# Changing a nanobody against an Imm8 family immunity protein

The starting design is a 124-residue nanobody that sits against helices, loops and a short stretch of strand on its target, an Imm8 family immunity protein from Pirellulaceae. Every structure and binding outcome described here is computed, not measured.

Target sequence: MRAEIHHLESNDHVDWNAFLQYQSPDPYDDFGWFHLTVGATDVLGGNDFQVCVATPRAVGRIKHDKFVPGILVDQYDAATVEKAIRDRVESVCGHSWEELVGQLRVFMQWEYEGMAGS

Starting design: QVQLQESGGGLVQAGGSLRLSCAASGRTFGILFMGWFRQAPGKEREFVAAVVWDDGKTYYADSVKGRFTISRDNAKNTVFLQMNSLKPEDTAVYYCAGFLAVTSSSSGEEYVYWGKGTQVTVSS

Predicted structure:
């Protein structure tokens, strides 16, 4: 089975269209958070995930031990960011939903993170 | 726990070359990317180069493009920085950094691991 994005939105903008129109003040030094609903091919439903997308320069100036960029981009523009997210998520394949989630959790925060028994 | 050990620093004349190494040990599952940062006295730590662990994609600061090359050896959990055409402005402590996914850390652990640093000094 293969991971499939069912919903994608920006946490930093009022809606997806606002993100699509966003022009970074410095597209080589920016980052943002995104919310995804991810399911499997031919499976109804999915789980919610969050991911940080950053340029390498943004990573270098972030000094918090709690910031974890899951995806790097050369430039922070809407088309580049959307493609990077879709490419990374849709590259995830496995034999079960649990195997897909295990791979997705490497670079995204899973909605059930912190529940016992993971 | 991930532990990072740099090596390869030293004194070199301008125009010379050095090769830095950083070996990752301990629990290395969940590394997203590794990279090099540097800090000159009185300056903020700045990005130098990074490599994405899964696909090998590389990124460079503008000030080092064309002179520095980052590479990795996944079998040895090691990242390298080949530094050519060194300038006095490259003088700094060079730090290896590893970036881990949130779910690879226990509660209270860091998501970014830093080496102790290795001094690079480029004389005129």
């Amino acid at each position: 089975m293969r991971a499939e994005i069912h919903h994608l939105e920006s946490n930093d903008h009022v809606d997806w269209n606002a993100f699509l129109q966003y022009q970074s003040p410095d597209p080589y030094d920016d980052f943002g958070w995104f919310h995804l609903t991810v399911g499997a091919t031919d499976v109804l439903g999915g789980n919610d995930f969050q991911v940080c997308v950053a340029t390498p320069r943004a990573v270098g100036r972030i000094k918090h031990d709690k910031f974890v960029p899951g995806i790097l981009v050369d430039q922070y523009d809407a088309a580049t960011v959307e493609k990077a997210i879709r490419d990374r998520v849709e590259s995830v394949c496995g034999h079960s939903w649990e195997e897909l989630v295990g791979q997705l959790r490497v670079f995204m925060q899973w909605e059930y993170e912190g529940m016992a028994g993971s | 726990q991930v532990q990072l050990q740099e090596s390869g620093g030293g004194l070199v004349q301008a125009g010379g070359s050095l090769r830095l190494s950083c070996a990752a040990s301990g629990r290395t599952f969940g590394i997203l990317f590794m990279g090099w940062f540097r800090q000159a006295p009185g300056k903020e730590r700045e990005f130098v180069a990074a490599v994405v662990w899964d696909d090998g994609k590389t990124y460079y600061a503008d000030s080092v493009k064309g002179r520095f090359t980052i590479s990795r050896d996944n079998a040895k959990n090691t990242v390298f920085l080949q530094m050519n055409s060194l300038k006095p402005e490259d003088t700094a402590v060079y730090y290896c950094a590893g970036f881990l996914a949130v779910t690879s850390s226990s509660s209270g652990e860091e998501y970014v691991y830093w080496g102790k640093g290795t001094q690079v000094t480029v004389s005129s």

Numbering runs sequentially along each chain, with no antibody scheme. The nanobody's CDR1 lays Leu32 and Phe33 on hydrophobic target residues. CDR2 supplies Tyr59 and a salt bridge from Asp54 to the target's Arg88, while CDR3 reaches the target's Val59, Val68 and Val106. Framework residues Phe37 and Phe47 meet the target's Gly60 and Pro56, respectively.

## A101N/T103S

In CDR3, Ala101 packs against the target's Val106, and Thr103 against its Arg105 and Glu113. What do asparagine and serine do here?

The pair is predicted to be about neutral, so the starting design stays. Asn101 still touches the target's Val106. Ser103 loses the target's Glu113 but hydrogen-bonds to its Arg105 backbone, and the nanobody's Phe37 picks up the target's Val59. Gains and losses may roughly cancel.

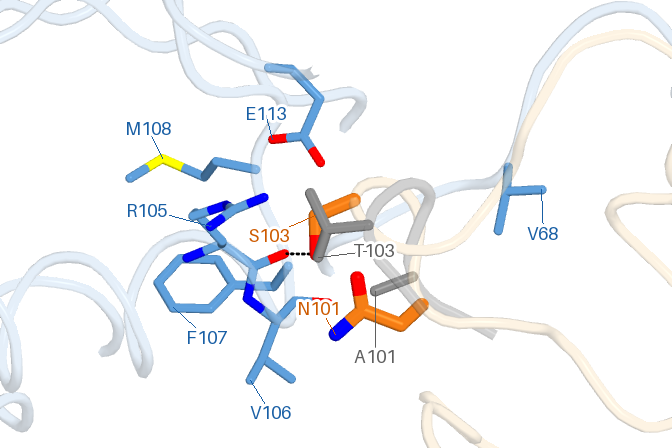
A101N/T103S near the target's Arg105, Val106 and Glu113, with old side chains gray, new ones orange and target residues blue. Here and below, any dashes link polar atoms that lie close in one sampled model; some don't hold up in repeat predictions, and the text doesn't count them.

## L32I

Leu32 in CDR1 rests on the target's Val106 and Phe107. Can its isomer take its place?

Isoleucine is predicted to weaken binding, and no reliable binding arrangement emerges. Since the two are similarly hydrophobic, shape probably matters: isoleucine branches closer to the backbone.

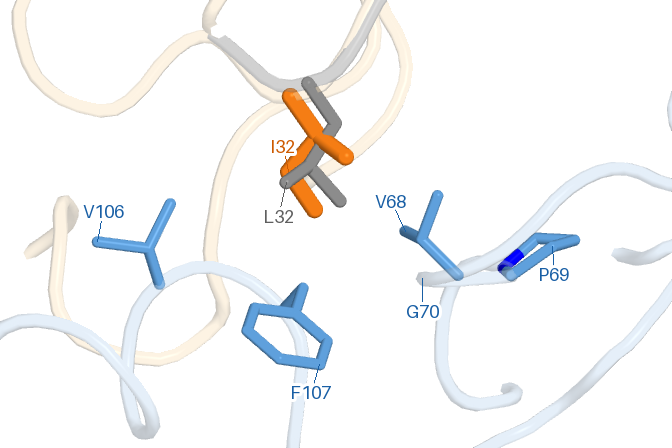
L32I beside the target's Val106 and Phe107.

## F33I/Y59N/A101W

The nanobody's Phe33 lies against the target's Val59, Pro69 and Leu72. Tyr59 covers the target's Pro56, Leu72, Val73 and Asp74 and hydrogen-bonds to that leucine's backbone, while Ala101 touches the target's Val106. What follows from changing all three?

The modelled interaction gets much weaker, leaving the nanobody's placement uncertain. Losing two rings could strip away packing, and tryptophan could crowd an alanine-sized space, but the effects cannot be separated.

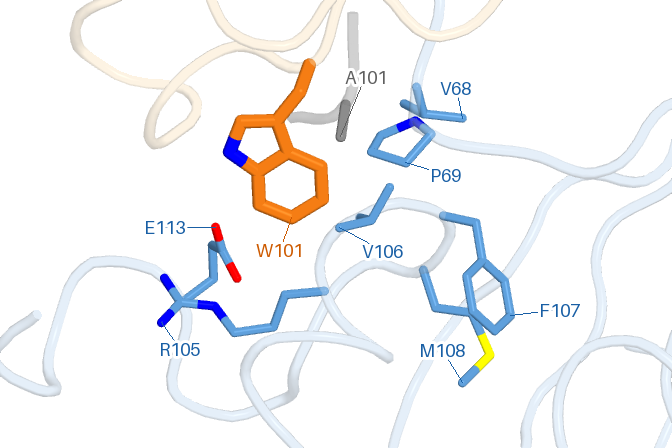
A101W near the target's Val68, Arg105 and Val106.

## L32F/F33V/Y111H

Leu32 and Phe33 form CDR1's hydrophobic contact, and Tyr111 in CDR3 leans on the target's Lys66 and Val68. How does the design fare with phenylalanine, valine and histidine?

It is predicted to bind far more weakly, with no dependable docking. Moving the ring from position 33 to 32 may spoil the fit at both, and histidine could contribute too.

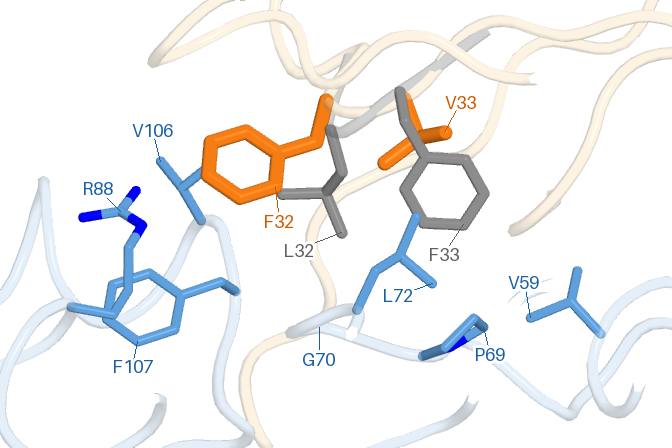
L32F/F33V overlaid on the starting complex, near the target's Pro69, Leu72 and Phe107.

## Y59R/A101I

Tyr59 in CDR2 spans the target's Pro56 and its stretch from Leu72 to Asp74, and Ala101 meets its Val106. What happens with arginine and isoleucine?

These changes are predicted to destabilize the complex severely, and no trustworthy structure results. Arginine might in principle pair with the target's Asp74, but it lacks tyrosine's broad aromatic face. Isoleucine's share is unknown.

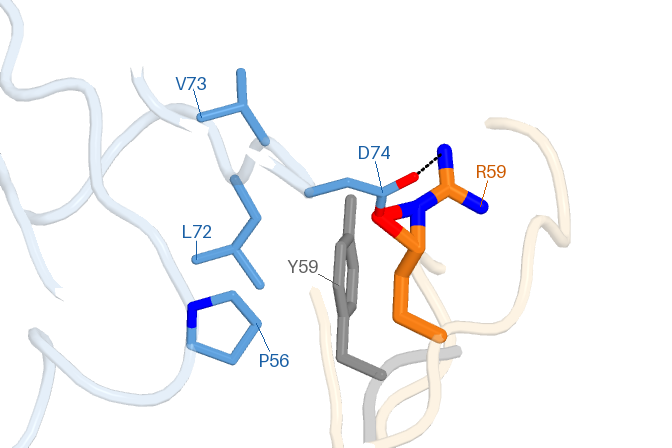
Y59R beside the target's Pro56, Leu72, Val73 and Asp74.

## L32D/F33A/Y111L

Leu32 touches the target's Val106 and Phe107, Phe33 its Val59, Pro69 and Leu72, and Tyr111 its Lys66 and Val68. How do aspartate, alanine and leucine compare?

The combination is predicted to be strongly deleterious, and the nanobody finds no settled position. A charge against hydrophobic residues and the removal of two rings are all plausible causes.

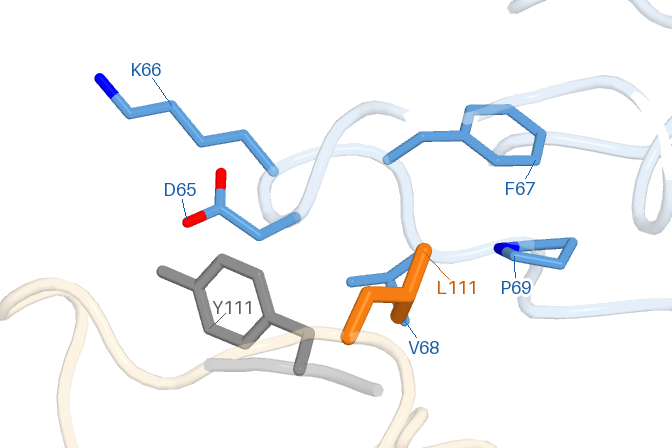
Y111L overlaid on the starting complex, near the target's Lys66 and Val68.

## F33L/V52E/L100W

Phe33 packs firmly on the target, whereas Val52 in CDR2 only grazes the target's Leu72, and Leu100 in CDR3 its Val68. What comes of leucine, glutamate and tryptophan at these sites?

Predicted binding weakens sharply, and the docking becomes unreliable. Leucine may underfill the ring's space, while glutamate brings a charge near the target's hydrophobic Leu72. No single change can be blamed from this design.

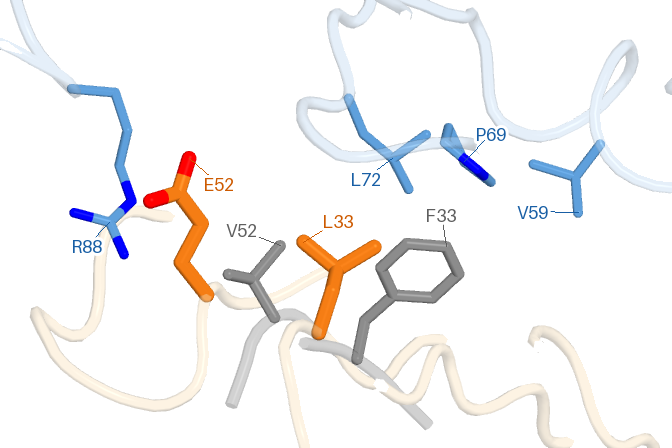
F33L/V52E near the target's Val59, Pro69, Leu72 and Arg88.

## Y59R

The nanobody's Tyr59 both packs along the target's strand and hydrogen-bonds to its Leu72 backbone. What does arginine do on its own?

This design is predicted to bind much more weakly, again without a credible placement. Y59R is thus enough to account for the Y59R/A101I result. With asparagine also appearing in a failed design, the site seems to need tyrosine's ring, its hydroxyl or both.

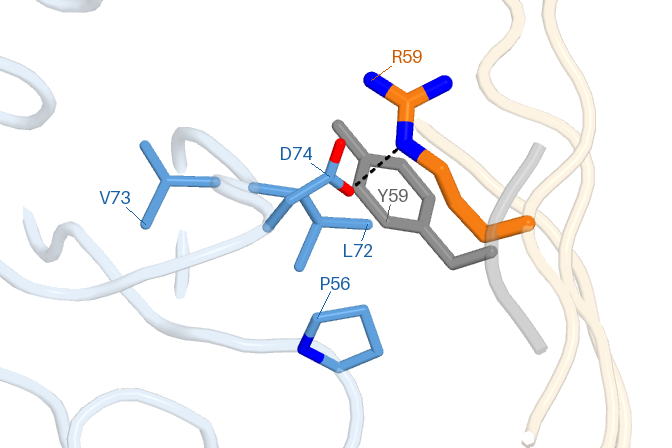
Y59R with the target's Pro56 and Leu72 to Asp74.

## L32F/F99I

Leu32 contacts the target's Val106 and Phe107, and Phe99 in CDR3 contacts its Val59. What if the first gains a ring and the second loses one?

The modelled interaction becomes far weaker, and the complex cannot be placed with confidence. Both sites remain hydrophobic, which suggests that size and shape matter at one or both.

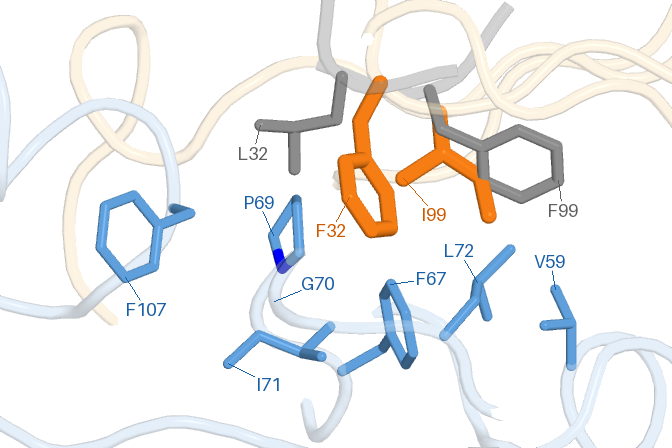
L32F/F99I near the target's Val59, Pro69 and Phe107.

## E110R

Glu110 in CDR3 has no lasting contact with the target. What does reversing its charge do?

The change is predicted to strengthen binding, making this the best design so far. The nanobody shifts, and Arg110 packs on the target's Val68, Met108 and Gln109 and hydrogen-bonds to its Met108 backbone. The nanobody's Ser106 and Val112 gain backbone-to-backbone hydrogen bonds with the target's Gly114 and Asp65, respectively. Phe37 gains the target's Val59, while Tyr111 loses the target's Val68.

Arginine probably suits this spot because it is long and can donate hydrogen bonds to backbone carbonyls, which glutamate cannot. Arg110 is carried forward.

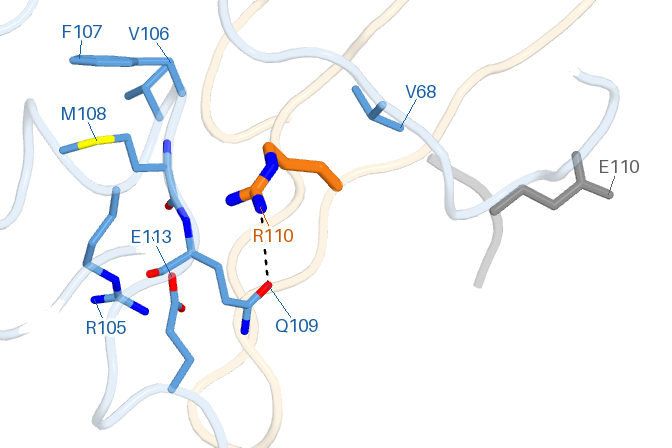
E110R, with the earlier nanobody overlaid on the new complex, near the target's Val68, Met108 and Gln109.

## F33V/F99L

In the Arg110 design, Phe33 touches the target's Val59, Pro69 and Leu72, and Phe99 its Val59, Val68 and Pro69. Can aliphatic side chains do the same work?

The pair is predicted to destabilize the complex greatly, leaving no well-defined interface. The two rings share a hydrophobic patch, and smaller side chains probably leave it poorly covered.

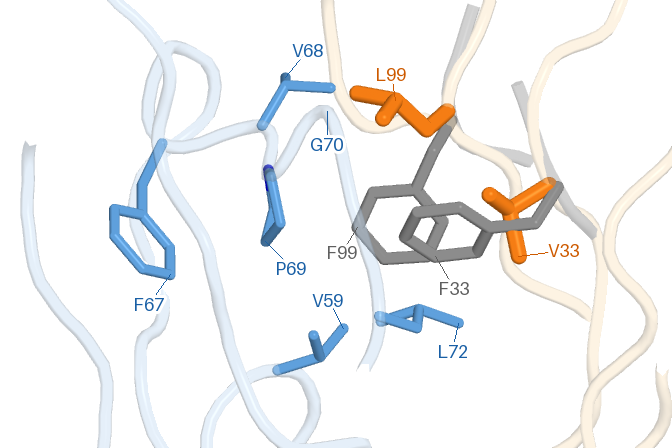
F33V/F99L overlaid on the Arg110 complex, near the target's Val59, Val68, Pro69 and Leu72.

## F33L

Phe33 still rests on the target's Val59, Pro69 and Leu72. How does leucine fare as the only change?

It is predicted to be highly deleterious, and no convincing docking remains. Hydrophobicity alone appears insufficient. A need for a large, flat ring would also fit the designs carrying isoleucine, valine or alanine here.

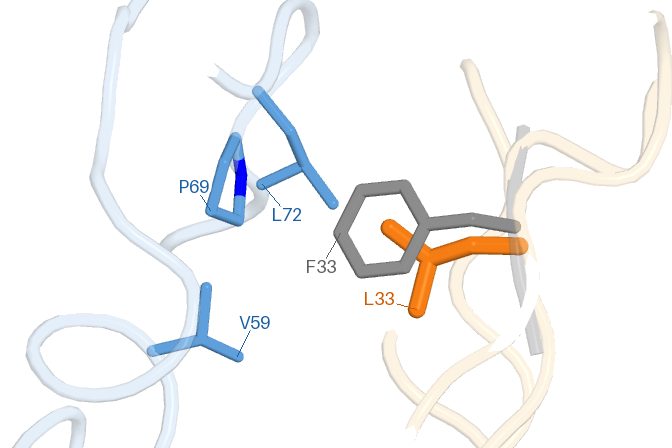
F33L beside the target's Val59, Pro69 and Leu72.

## F33Y/S107G/V112K

Phe33 sits on that same patch. In CDR3, Ser107 brushes the target's Glu113 and Gly114, while Val112 packs on its Asp65 and shares a backbone hydrogen bond with it. What do tyrosine, glycine and lysine bring?

The design is predicted to bind more tightly than the best design so far, and all three changes are kept. Tyr33 retains the target's Pro69 and Leu72 and hydrogen-bonds to that proline's backbone, although both it and Phe37 lose the target's Val59. Lys112 preserves the contacts with the target's Asp65, packs on its Phe67, and hydrogen-bonds to its Val59 and Ile62 backbone. Gly107 only skims the target's Arg105 and Glu113.

The added hydrogen bonds are a likely explanation, but no change is tested alone.

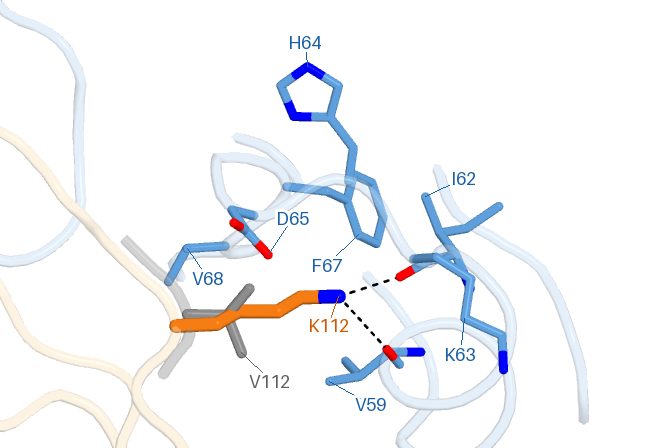
V112K among the target's Val59, Ile62, Asp65 and Phe67.

## Y33F/R110E/K112F

Tyr33 hydrogen-bonds to the target's backbone at Pro69, Arg110 now at Arg105 and Met108, and Lys112 at Val59 and Ile62. What happens when the first two revert and the third becomes phenylalanine?

The modelled interaction weakens drastically, with no reliable placement. None of the replacements can donate those hydrogen bonds. Because the starting design docks with Phe33 and Glu110, the bulky Phe112 may add a problem of its own.

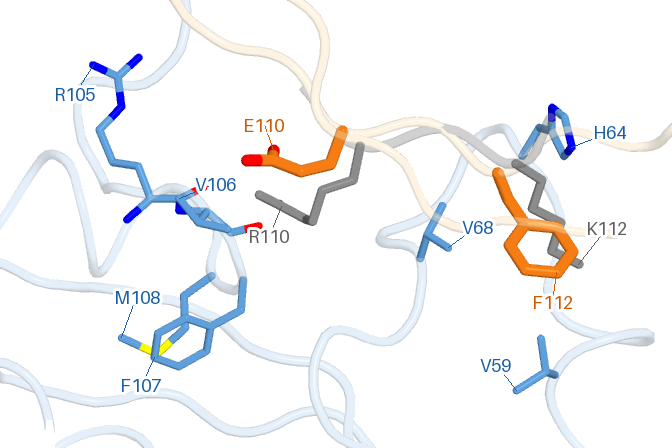
R110E/K112F near the target's Val59, His64, Arg105 and Met108.

## D54I/G107S/R110S

Asp54 in CDR2 now simply packs against the target's Arg88. Gly107 makes only glancing contacts, and Arg110 lies on the target's Val68 while bonding to its backbone further along. How do isoleucine and two serines fare?

They are predicted to weaken binding greatly, although the nanobody still docks. Ile54 keeps the target's Arg88, Ser107 has no steady partner, and Ser110 just grazes the target's Asp65. Phe47 gains the target's Arg57, while Phe29 loses the target's Val106. Losing arginine's reach is the likeliest cause, though the other changes may contribute.

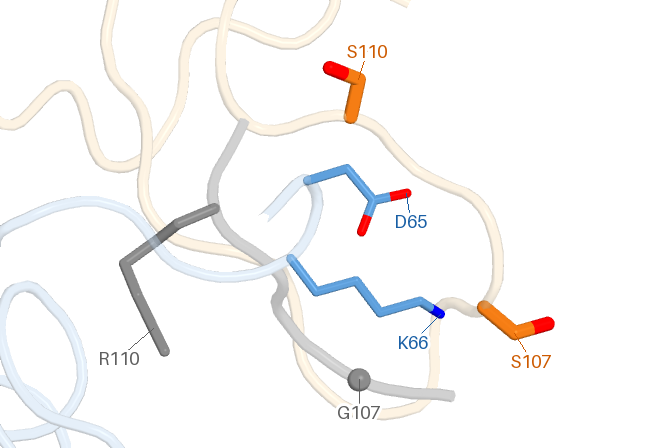
G107S/R110S, with the earlier nanobody overlaid on the new complex, near the target's Asp65 and Lys66.

## Y33N/D54E/G108D

Tyr33 covers the target's Pro69 and Leu72, Asp54 touches its Arg88, and Gly108 in CDR3 lightly meets its Arg105 and Glu113. What is the effect of asparagine and two acidic replacements?

A large destabilization of the complex is predicted, and its arrangement becomes uncertain. Asparagine can form hydrogen bonds but lacks the ring that position 33 seems to need. Asp108 might also be repelled by the target's Glu113.

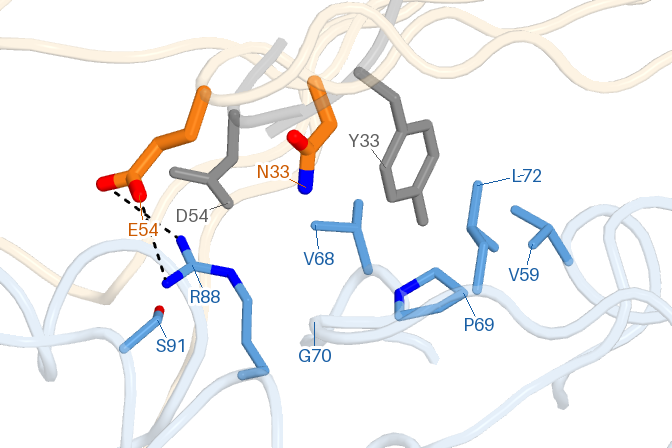
Y33N/D54E near the target's Pro69, Leu72 and Arg88.

## G30I/V102S

Neither Gly30 in CDR1 nor Val102 in CDR3 holds a steady contact in the best design so far. What do isoleucine and serine do there?

The pair is predicted to be beneficial and is kept. Ile30 packs on the target's Val106 as the nanobody's Phe29 leaves it, and Arg110 gains a hydrogen bond to that valine's backbone. Ser102 has no steady contact. Better packing on the valine may explain the gain, but an indirect effect of serine cannot be excluded.

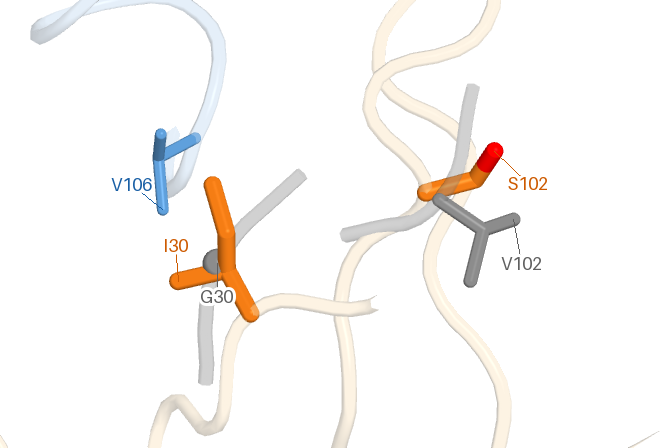
G30I/V102S with the target's Val106.

## What the predictions favor

The best design overall carries G30I/F33Y/V102S/S107G/E110R/V112K. It is predicted to bind far more tightly than the starting design, with a confidently modelled interface.

Final design: QVQLQESGGGLVQAGGSLRLSCAASGRTFIILYMGWFRQAPGKEREFVAAVVWDDGKTYYADSVKGRFTISRDNAKNTVFLQMNSLKPEDTAVYYCAGFLASTSSSGGERYKYWGKGTQVTVSS

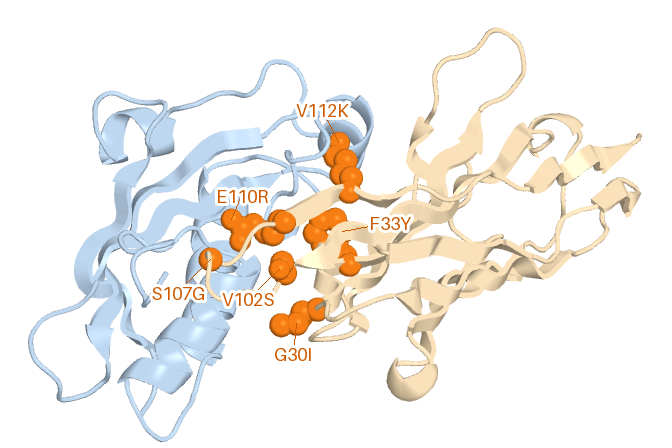
The final complex, with the target pale blue, the nanobody pale orange and side chains that differ from the start as orange spheres.

The predictions favor a closely fitted hydrophobic core. The nanobody needs an aromatic ring at 33 for the target's Leu72 and Pro69, tyrosine at 59 along the target's strand, and leucine at 32 against its Val106 and Phe107. Phe99 over the target's Val59 and Val68, and Ile30 on its Val106, also belong to the best design, though neither is tested alone.

Around that core, the models favor side chains that donate hydrogen bonds to the target's backbone. Arg110 has the clearest support, while Lys112 and the Tyr33 hydroxyl arrive together. Small polar residues appear tolerated at nanobody positions 101 to 103.

The changes to avoid are a nonaromatic residue at 33, arginine at 59 and even isoleucine at 32. Designs with a short or acidic replacement for Arg110 are also predicted to bind much more weakly.